The target is a bacterial plasmid stabilization protein with this sequence: MARHKLEISRTAERQLRKLPADDRRRVARAMVALGDEPHPPGSRKLTGYDDVFRVRVGVYRIIYSVASRTLVIIILKIGHRKDIYR

The starting binder is a nanobody with this sequence: QVQLQESGGGLVQPGGSLRLSCAASGFTFDVYSMSWVRQAPGEGREWVSYIDWEGDKTYYADSVKGRFTIARDNVKNTLYLLMDSLKSDDTAVYYCARNRFGANPGEGLRGLGVWGQGTQVTVSS

Predicted structure:
């Protein structure tokens, strides 16, 4: 299957930079994997959205959109599970 | 502000060696793959080498394989290109480039997102 192109929002870029280095690398690895499999086991669609999903990496959550027609994934937000919806 | 600043270029004789450095700032260096690209006088851009964010996987254009080594220091946020056995054909401006997030090595020039200003390497007798 065609690999999805990954894009990262300015918000997610800033959030990624703030993570401790080991956490940053684990989260980044999970983000890259979405390009090969946009709906990994444990991903969930966010209520109220058609194309926005969440995947867990430890205590962190990655919020992303999937545009299947254009094969683009946009990483929208990254954060600790307690803070991700603020 | 994303910034990439190359250094280490210069004039060298055929068979010589140079080490290029690229200082990176303004982004999370250790989660981006990086590339070196060169442009010879009157030519288009040529992808030279790629290194993944952890430094474990490196790829090279056939024209430089065995002579050039790409490396990175994620503590100092610095990318390197060690160039050995230089030939006149290696004369070019060399650019440090940050690949687009999640870019594969096979994307070549298409995978590049941000570029530095370049450093001149001249190989001549």
């Amino acid at each position: 299957m065609a690999r999805h192109k990954l894009e990262i929002s300015r918000t997610a870029e800033r959030q990624l930079r703030k993570l401790p280095a080991d956490d940053r690398r684990r989260v980044a690895r999970a983000m890259v994997a979405l390009g090969d499999e946009p709906h990994p086991p444990g991903s969930r669609k966010l209520t109220g959205y058609d194309d926005v999903f969440r995947v867990r990496v430890g205590v962190y959550r990655i919020i992303y959109s999937v545009a299947s027609r254009t094969l683009v994934i946009i990483i929208l937000k990254i954060g600790h599970r307690k803070d991700i919806y603020r | 502000q994303v910034q990439l600043q190359e250094s280490g270029g210069g004039l060298v004789q055929p068979g010589g060696s140079l080490r290029l450095s690229c200082a990176a700032s303004g982004f999370t260096f250790d989660v981006y793959s990086m590339s070196w690209v060169r442009q010879a006088p009157g030519e288009g851009r040529e992808w030279v080498s790629y290194i993944d964010w952890e430094g474990d996987k490196t790829y090279y254009a056939d024209s430089v394989k065995g002579r050039f080594t790409i490396a990175r220091d994620n503590v100092k946020n610095t990318l390197y290109l060690l160039m050995d056995s230089l030939k006149s054909d290696d004369t070019a401006v060399y650019y440090c480039a940050r690949n687009r997030f999640g870019a594969n090595p096979g994307e070549g020039l298409r995978g590049l997102g941000v570029w530095g200003q370049g450093t001149q390497v001249t190989v001549s007798s």

Residues are numbered sequentially along each chain, not by an antibody scheme. All structures and binding outcomes here are computed predictions, not laboratory observations.

The site on the target combines helix residues, including E13, L16, R24, A28, R29, M31 and V32, with strand residues K5, L6 and I8 and the loop residue R3. It therefore mixes hydrophobic surface with charged side chains, most of them positive. The nanobody's CDR1 loop lies near target E13 and R24, CDR2 near R29 and V32, and CDR3 near K5, L6 and M31. Each candidate is made from the current lead and compared with it, beginning with the starting binder.

Binder V31 in CDR1 rests against target L16, R24 and A28, while binder F101 in CDR3 covers target L6, M31 and V32. Does V31I together with F101P help or harm binding?

Result: It harms predicted binding, and no reliable pose emerges. Proline removes an aromatic ring from a hydrophobic patch and constrains the backbone, which makes it a plausible cause, but this candidate cannot separate the two changes.

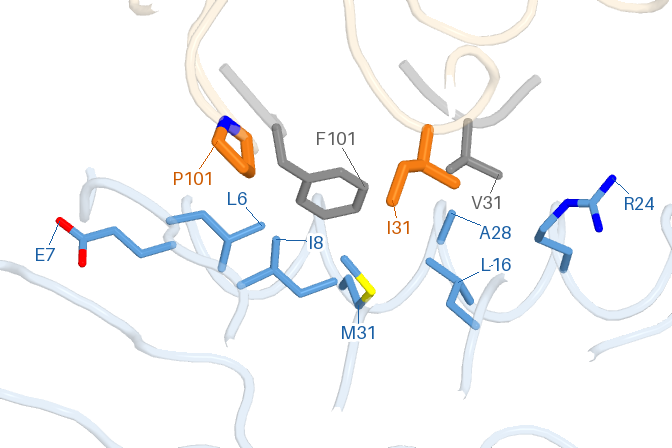
V31I and F101P near target L6, L16, R24, A28 and M31, with old side chains in gray, new ones in orange and target residues in blue. Throughout, dashed lines are the polar contacts of just the one model drawn; the discussion ignores those that don't recur across predictions.

Binder N104 in CDR3 only grazes target R3. Is N104S predicted to strengthen or weaken binding?

Result: Neither; predicted binding stays about the same, and the current lead stands. Serine also just brushes R3, so exchanging these small polar side chains seems to matter little.

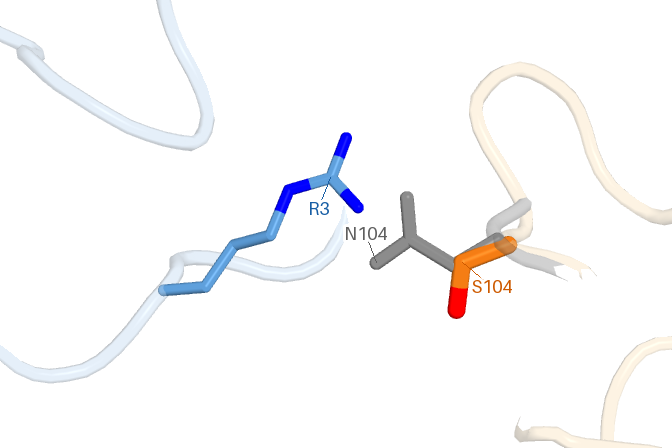
N104S beside target R3.

Binder Y32 in CDR1 lies against target E13 and forms a hydrogen bond with it. What should we expect from Y32L?

Result: Probably diminished binding, with no dependable model of the complex. Leucine has neither the broad ring nor the hydroxyl of tyrosine, and it is likely a poor partner for a glutamate.

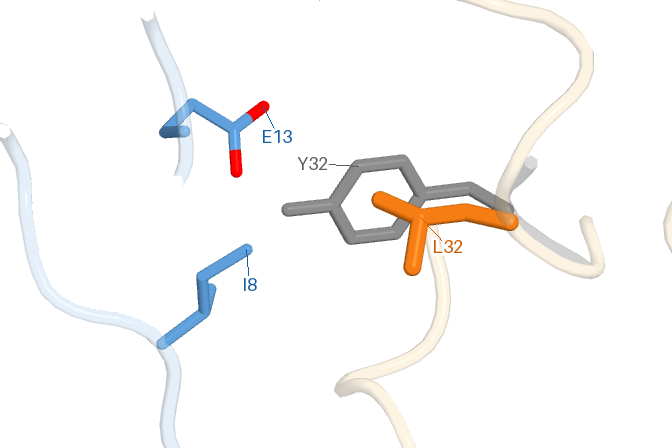
Y32L laid onto the earlier design's pose, near target I8 and E13.

Binder D30 in CDR1 makes a salt bridge with target R24. Does the D30Y candidate bind more tightly than the current lead?

Result: No, it is predicted to bind less tightly, and its placement is uncertain. Tyrosine can stack against arginine, but here that apparently cannot replace a negative charge.

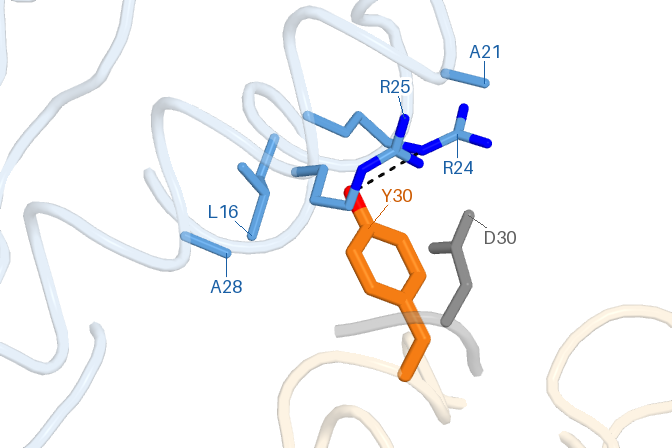
D30Y among target A21, R24, R25 and A28.

Suppose the same aspartate, the partner of target R24, becomes a branched hydrophobic residue. With D30I, does the binder hold on any differently?

Result: Yes, its predicted hold loosens, again without a trustworthy pose. Two quite different neutral residues both do worse, which points to the lost salt bridge.

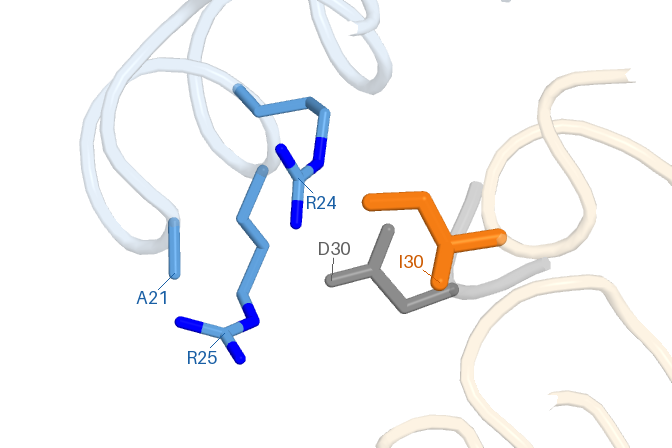
D30I near target A21, R24 and R25.

In CDR3, binder R100 leans on target K5, despite their like charges, and hydrogen bonds to the backbone of target L6. Binder G102 skims target R3, L6 and V32. Does R100F with G102W help or harm?

Result: The pair harms predicted binding and leaves the pose unresolved. Phenylalanine lacks arginine's hydrogen-bonding groups, and tryptophan may crowd the space around the glycine. Either could be responsible.

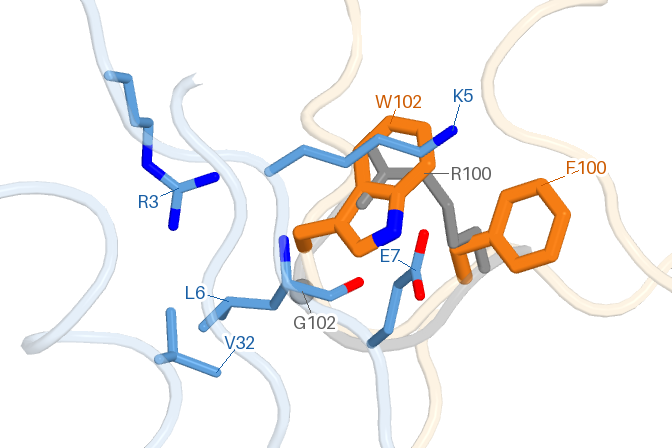
R100F and G102W laid onto the earlier design's pose, near target R3, K5, L6 and V32.

Return to binder D30, paired with target R24, and binder Y32, bonded to target E13. Is D30E with Y32W predicted to strengthen or weaken binding?

Result: Predicted binding is about the same, so neither change is kept. E30 preserves the salt bridge. W32 loses the hydrogen bond but lies against target I8 and E13, while binder T28 leaves target R17. An acid and a large aromatic ring seem sufficient here, at least in combination.

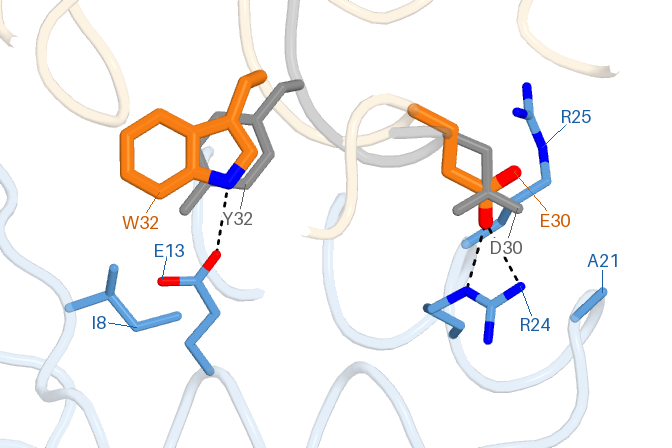
D30E and Y32W with target I8, E13 and R24.

Binder W53 in CDR2 sits against target R29 and V32, and binder R98 in CDR3 hardly reaches target E13. What is the expected outcome of W53P with R98G?

Result: Probably weaker binding, with no convincing pose. Proline gives up a broad contact surface, and glycine may loosen the base of CDR3, though their effects cannot be told apart.

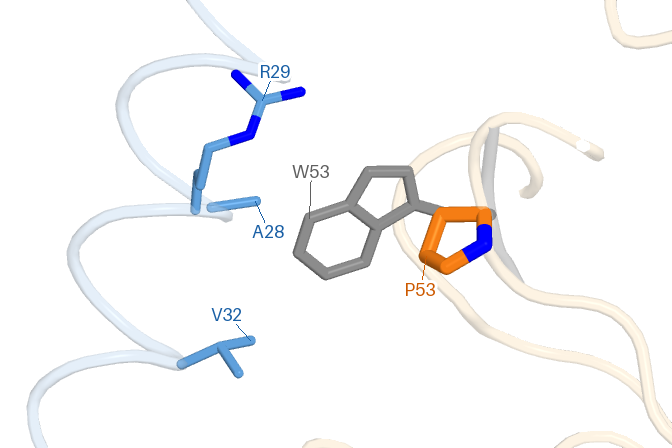
W53P laid onto the earlier design's pose, near target A28, R29 and V32.

Binder F27 in CDR1 makes only glancing contact with target E13 and R17, while binder D30 pairs with target R24. Does F27W with D30L bind more tightly than the current lead?

Result: No, computed binding is less tight, and the contacts cannot be assigned reliably. This fits the earlier losses on removing the acid at position 30, although the larger ring at 27 may contribute.

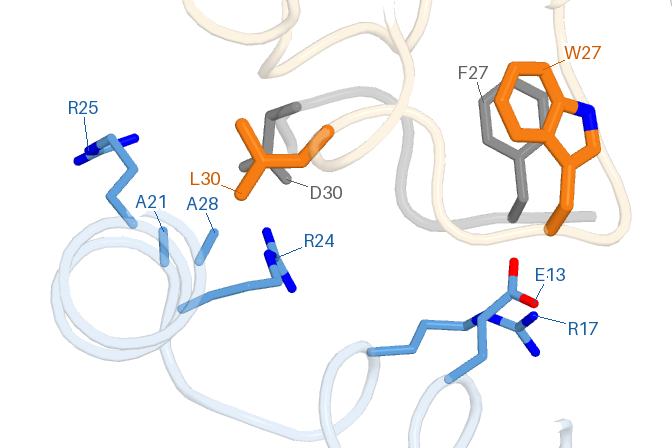
F27W and D30L near target E13, R17 and R24.

Consider two binder arginines: R98, at the fringe of target E13, and R100, beside target K5 and bonded to the L6 backbone. Do R98H and R100Q together alter the binder's hold?

Result: Yes, it is predicted to hold less well, with no settled pose. Relieving repulsion near K5 might sound useful, but one or both arginines may supply reach or loop support that matters more.

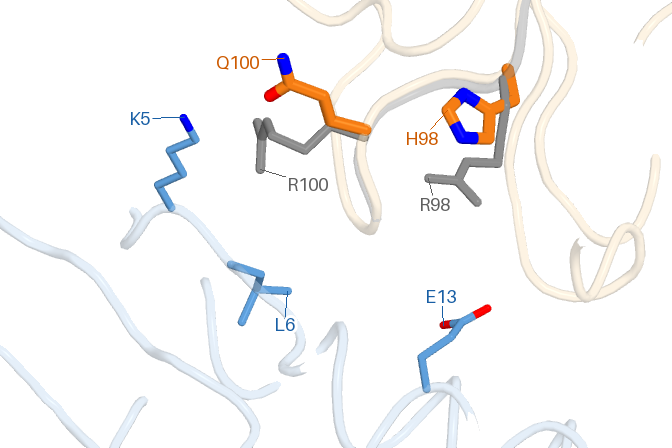
R98H and R100Q with target K5, L6 and E13.

The current lead is still the starting binder, whose V31 meets target L16, R24 and A28 and whose N104 grazes target R3. Does V31I with N104T help or harm?

Result: It helps predicted binding, and this candidate becomes the current lead. I31 contacts target E13, L16 and R24, and T104 settles against R3. Binder T28 shifts from target R17 to E13, and binder W53 gains target R25. Better filling of the interface is a likely reason, though neither change can claim it alone. The earlier loss with V31I now looks more attributable to F101P.

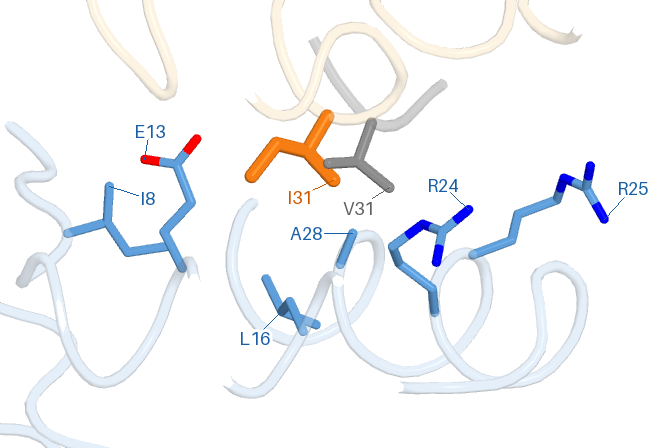
V31I among target E13, L16, R24 and A28.

In this lead, binder F101 rests on target L6, I8 and M31. Is F101I predicted to strengthen or weaken binding?

Result: It is predicted to weaken it. Isoleucine still touches those residues and adds target E7, while binder I31 loses target E13. A flat aromatic ring probably fits this patch better than a branched chain, even one with much the same neighbours.

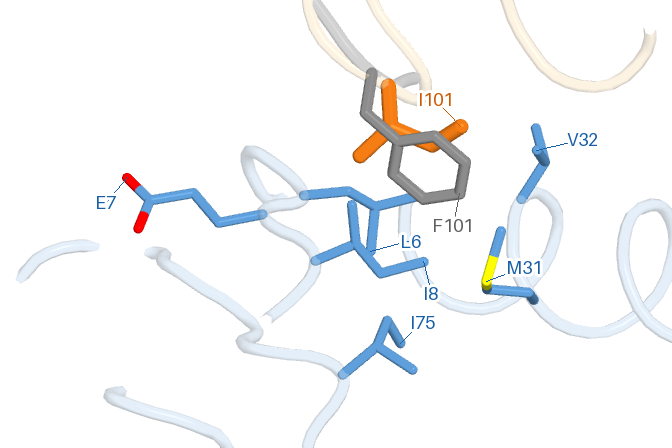
F101I near target L6, E7, I8 and M31.

Binder G113 in CDR3 has no consistent contact with the target. What should we expect from G113D?

Result: Probably improved binding, and the change joins the current lead. Aspartate makes no lasting contact either, so the contacts do not explain the gain. It might restrain the loop or complement the positive charge of the site from a distance.

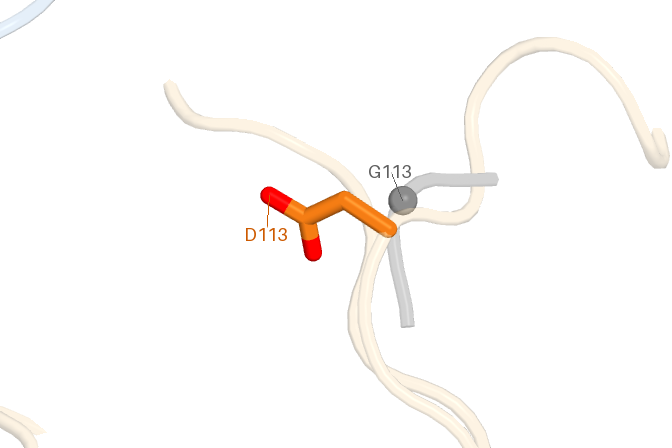
G113D, with no target residue close enough to be drawn.

Binder Y32 still lies against target E13 and hydrogen bonds to it. Does Y32H bind more tightly than the current lead?

Result: No, it is predicted to bind far less tightly, and no reliable pose is found. Histidine is aromatic and can donate a hydrogen bond, but it is smaller than tyrosine or tryptophan. Ring size and reach may be what this position requires.

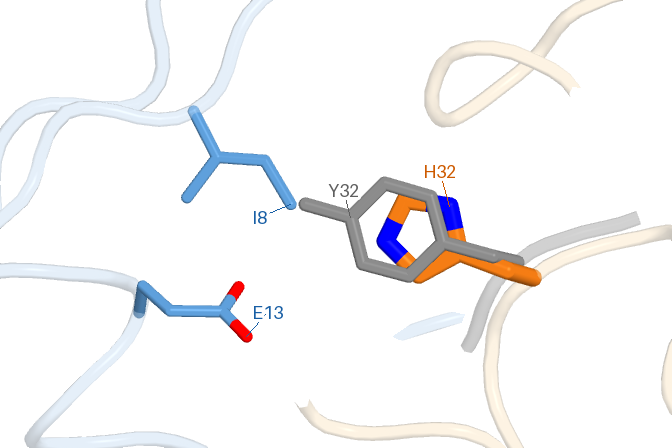
Y32H beside target I8 and E13.

Binder W53 now lies across target R25, A28 and R29. If we swap in W53F, does the binder hold on any differently?

Result: Yes, it is predicted to hold far better, making this the current lead. F53 keeps A28 and R29 but gives up R25, and binder F101 loses target L6. The contacts alone do not account for so large a gain. Perhaps the smaller ring seats more comfortably against the helix while retaining an aromatic face that proline lacks.

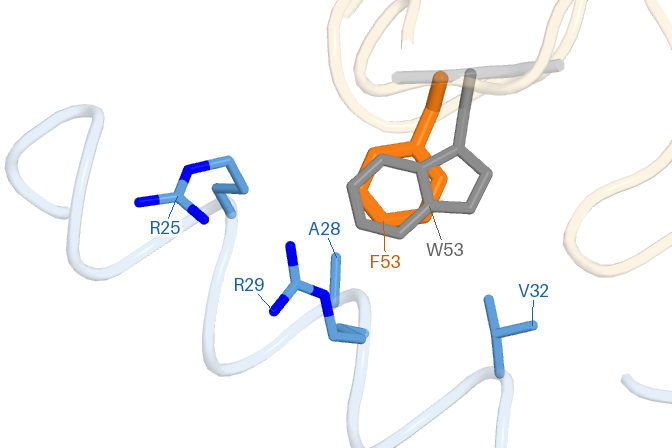
W53F with target R25, A28, R29 and V32.

Binder D30 both presses against target R24 and forms a salt bridge with it, whereas binder D56 in CDR2 has no stable target contact. Does D30E with D56I help or harm?

Result: It harms predicted binding. E30 keeps the same interactions and I56 stays out of steady contact, leaving no clear structural explanation. Since D30E is tolerated alongside Y32W, losing an acid near a positive site is a reasonable suspect, but an unproven one.

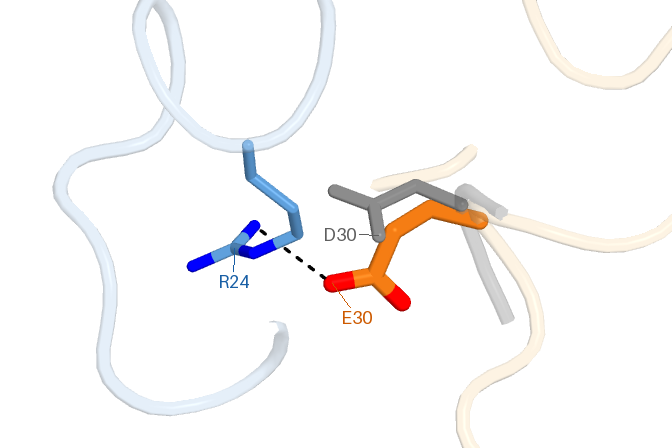
D30E beside target R24.

Binder G102 now uses its backbone to hydrogen bond with target R3. Is G102I predicted to strengthen or weaken binding?

Result: It is predicted to weaken it greatly. I102 trades R3 for packing and a backbone hydrogen bond with target L6. Binder R100 moves from target K5 to a salt bridge with E7, binder F53 and E54 gain packing against target V32 and R29 respectively, and binder I31 loses target A28. Despite the new contacts, the added bulk seems to force a less favorable arrangement.

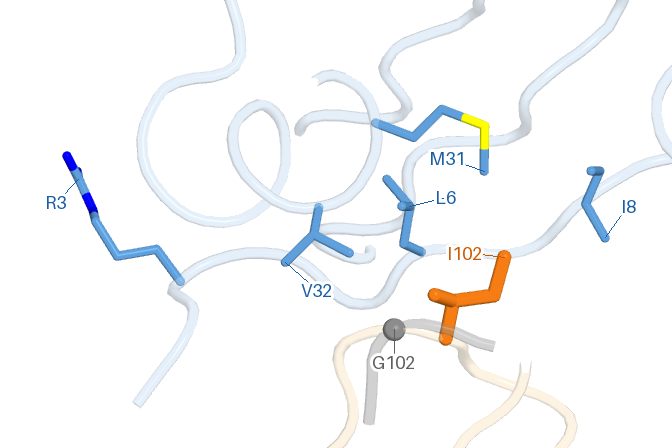
G102I near target R3, L6, I8, M31 and V32.

Binder E54 in CDR2 forms salt bridges with target R25 and R29, while binder R100 contacts target K5 and the L6 backbone. What is the expected outcome of E54I with R100L?

Result: Probably diminished binding. I54 retains packing against R25 but cannot pair charges, and L100 has no persistent contact. Polar interactions disappear at both positions, and either loss could explain the decline.

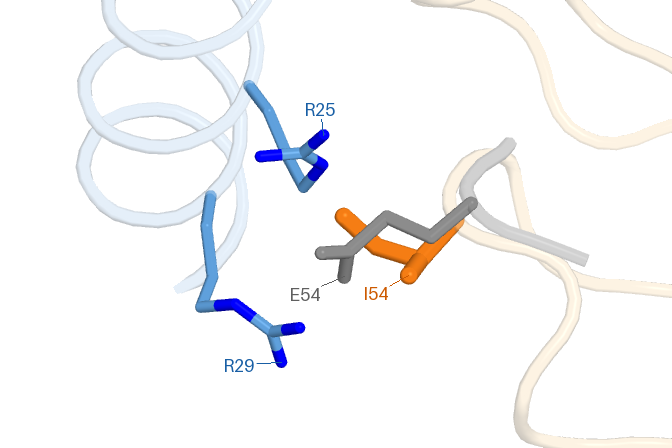
E54I with target R25 and R29.

Binder Y32 packs and hydrogen bonds against target E13, a negatively charged residue. Does Y32K bind more tightly than the current lead?

Result: No, predicted binding is far weaker. Lysine scarcely meets E13, and binder T28 loses its hydrogen bonds and packing there. New contacts from T28 to target R24, and from binder F101 to target L16 and V32, apparently do not compensate. An opposite charge on a flexible chain seems no substitute for a large ring.

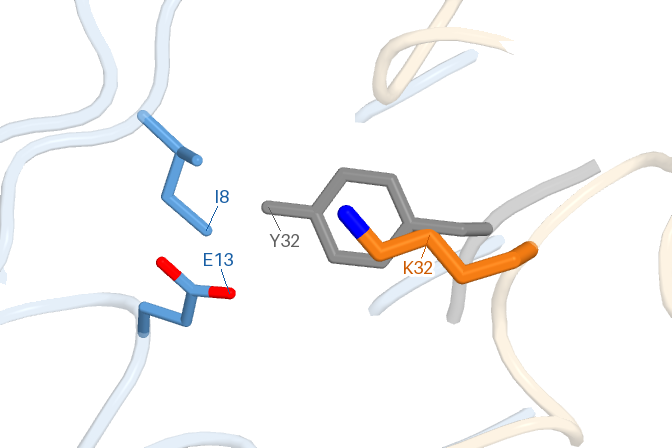
Y32K near target I8 and E13.

The best design carries V31I, W53F, N104T and G113D. It has a confidently modelled interface and is predicted to bind far better than the starting binder. Its sequence is: QVQLQESGGGLVQPGGSLRLSCAASGFTFDIYSMSWVRQAPGEGREWVSYIDFEGDKTYYADSVKGRFTIARDNVKNTLYLLMDSLKSDDTAVYYCARNRFGATPGEGLRGLDVWGQGTQVTVSS

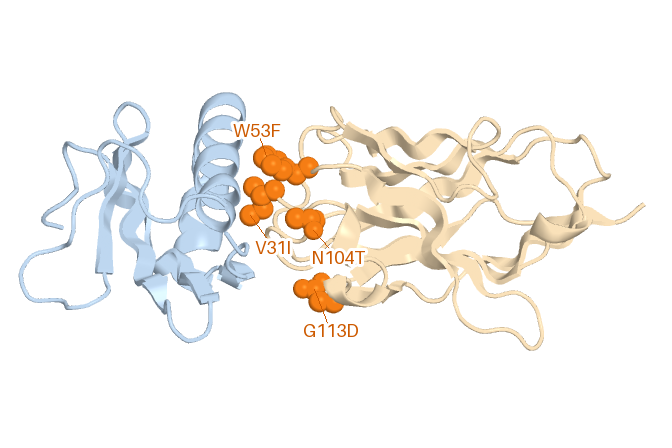
The whole final complex, with the target in pale blue, the binder in pale orange and side chains that differ from the start as orange spheres.

What, then, does this target want from a binder? In CDR1, the predictions favor an acid at 30 facing target R24 and a large aromatic residue at 32 against target E13, which binder T28 also engages. In CDR2, they favor phenylalanine at 53 over target A28 and R29, with E54 retained to pair with target R25 and R29. In CDR3, they favor keeping R100 by the target strand, F101 on target I8 and M31, and glycine at 102. Binder I31 and T104 are favored as a pair, and D113 is favored without a steady contact.

The predictions argue against neutral replacements at binder position 30, smaller or nonaromatic residues at 32, loss of the ring at 101 and bulk at 102. They also caution against replacing binder E54 or R100, although that evidence comes only from paired changes.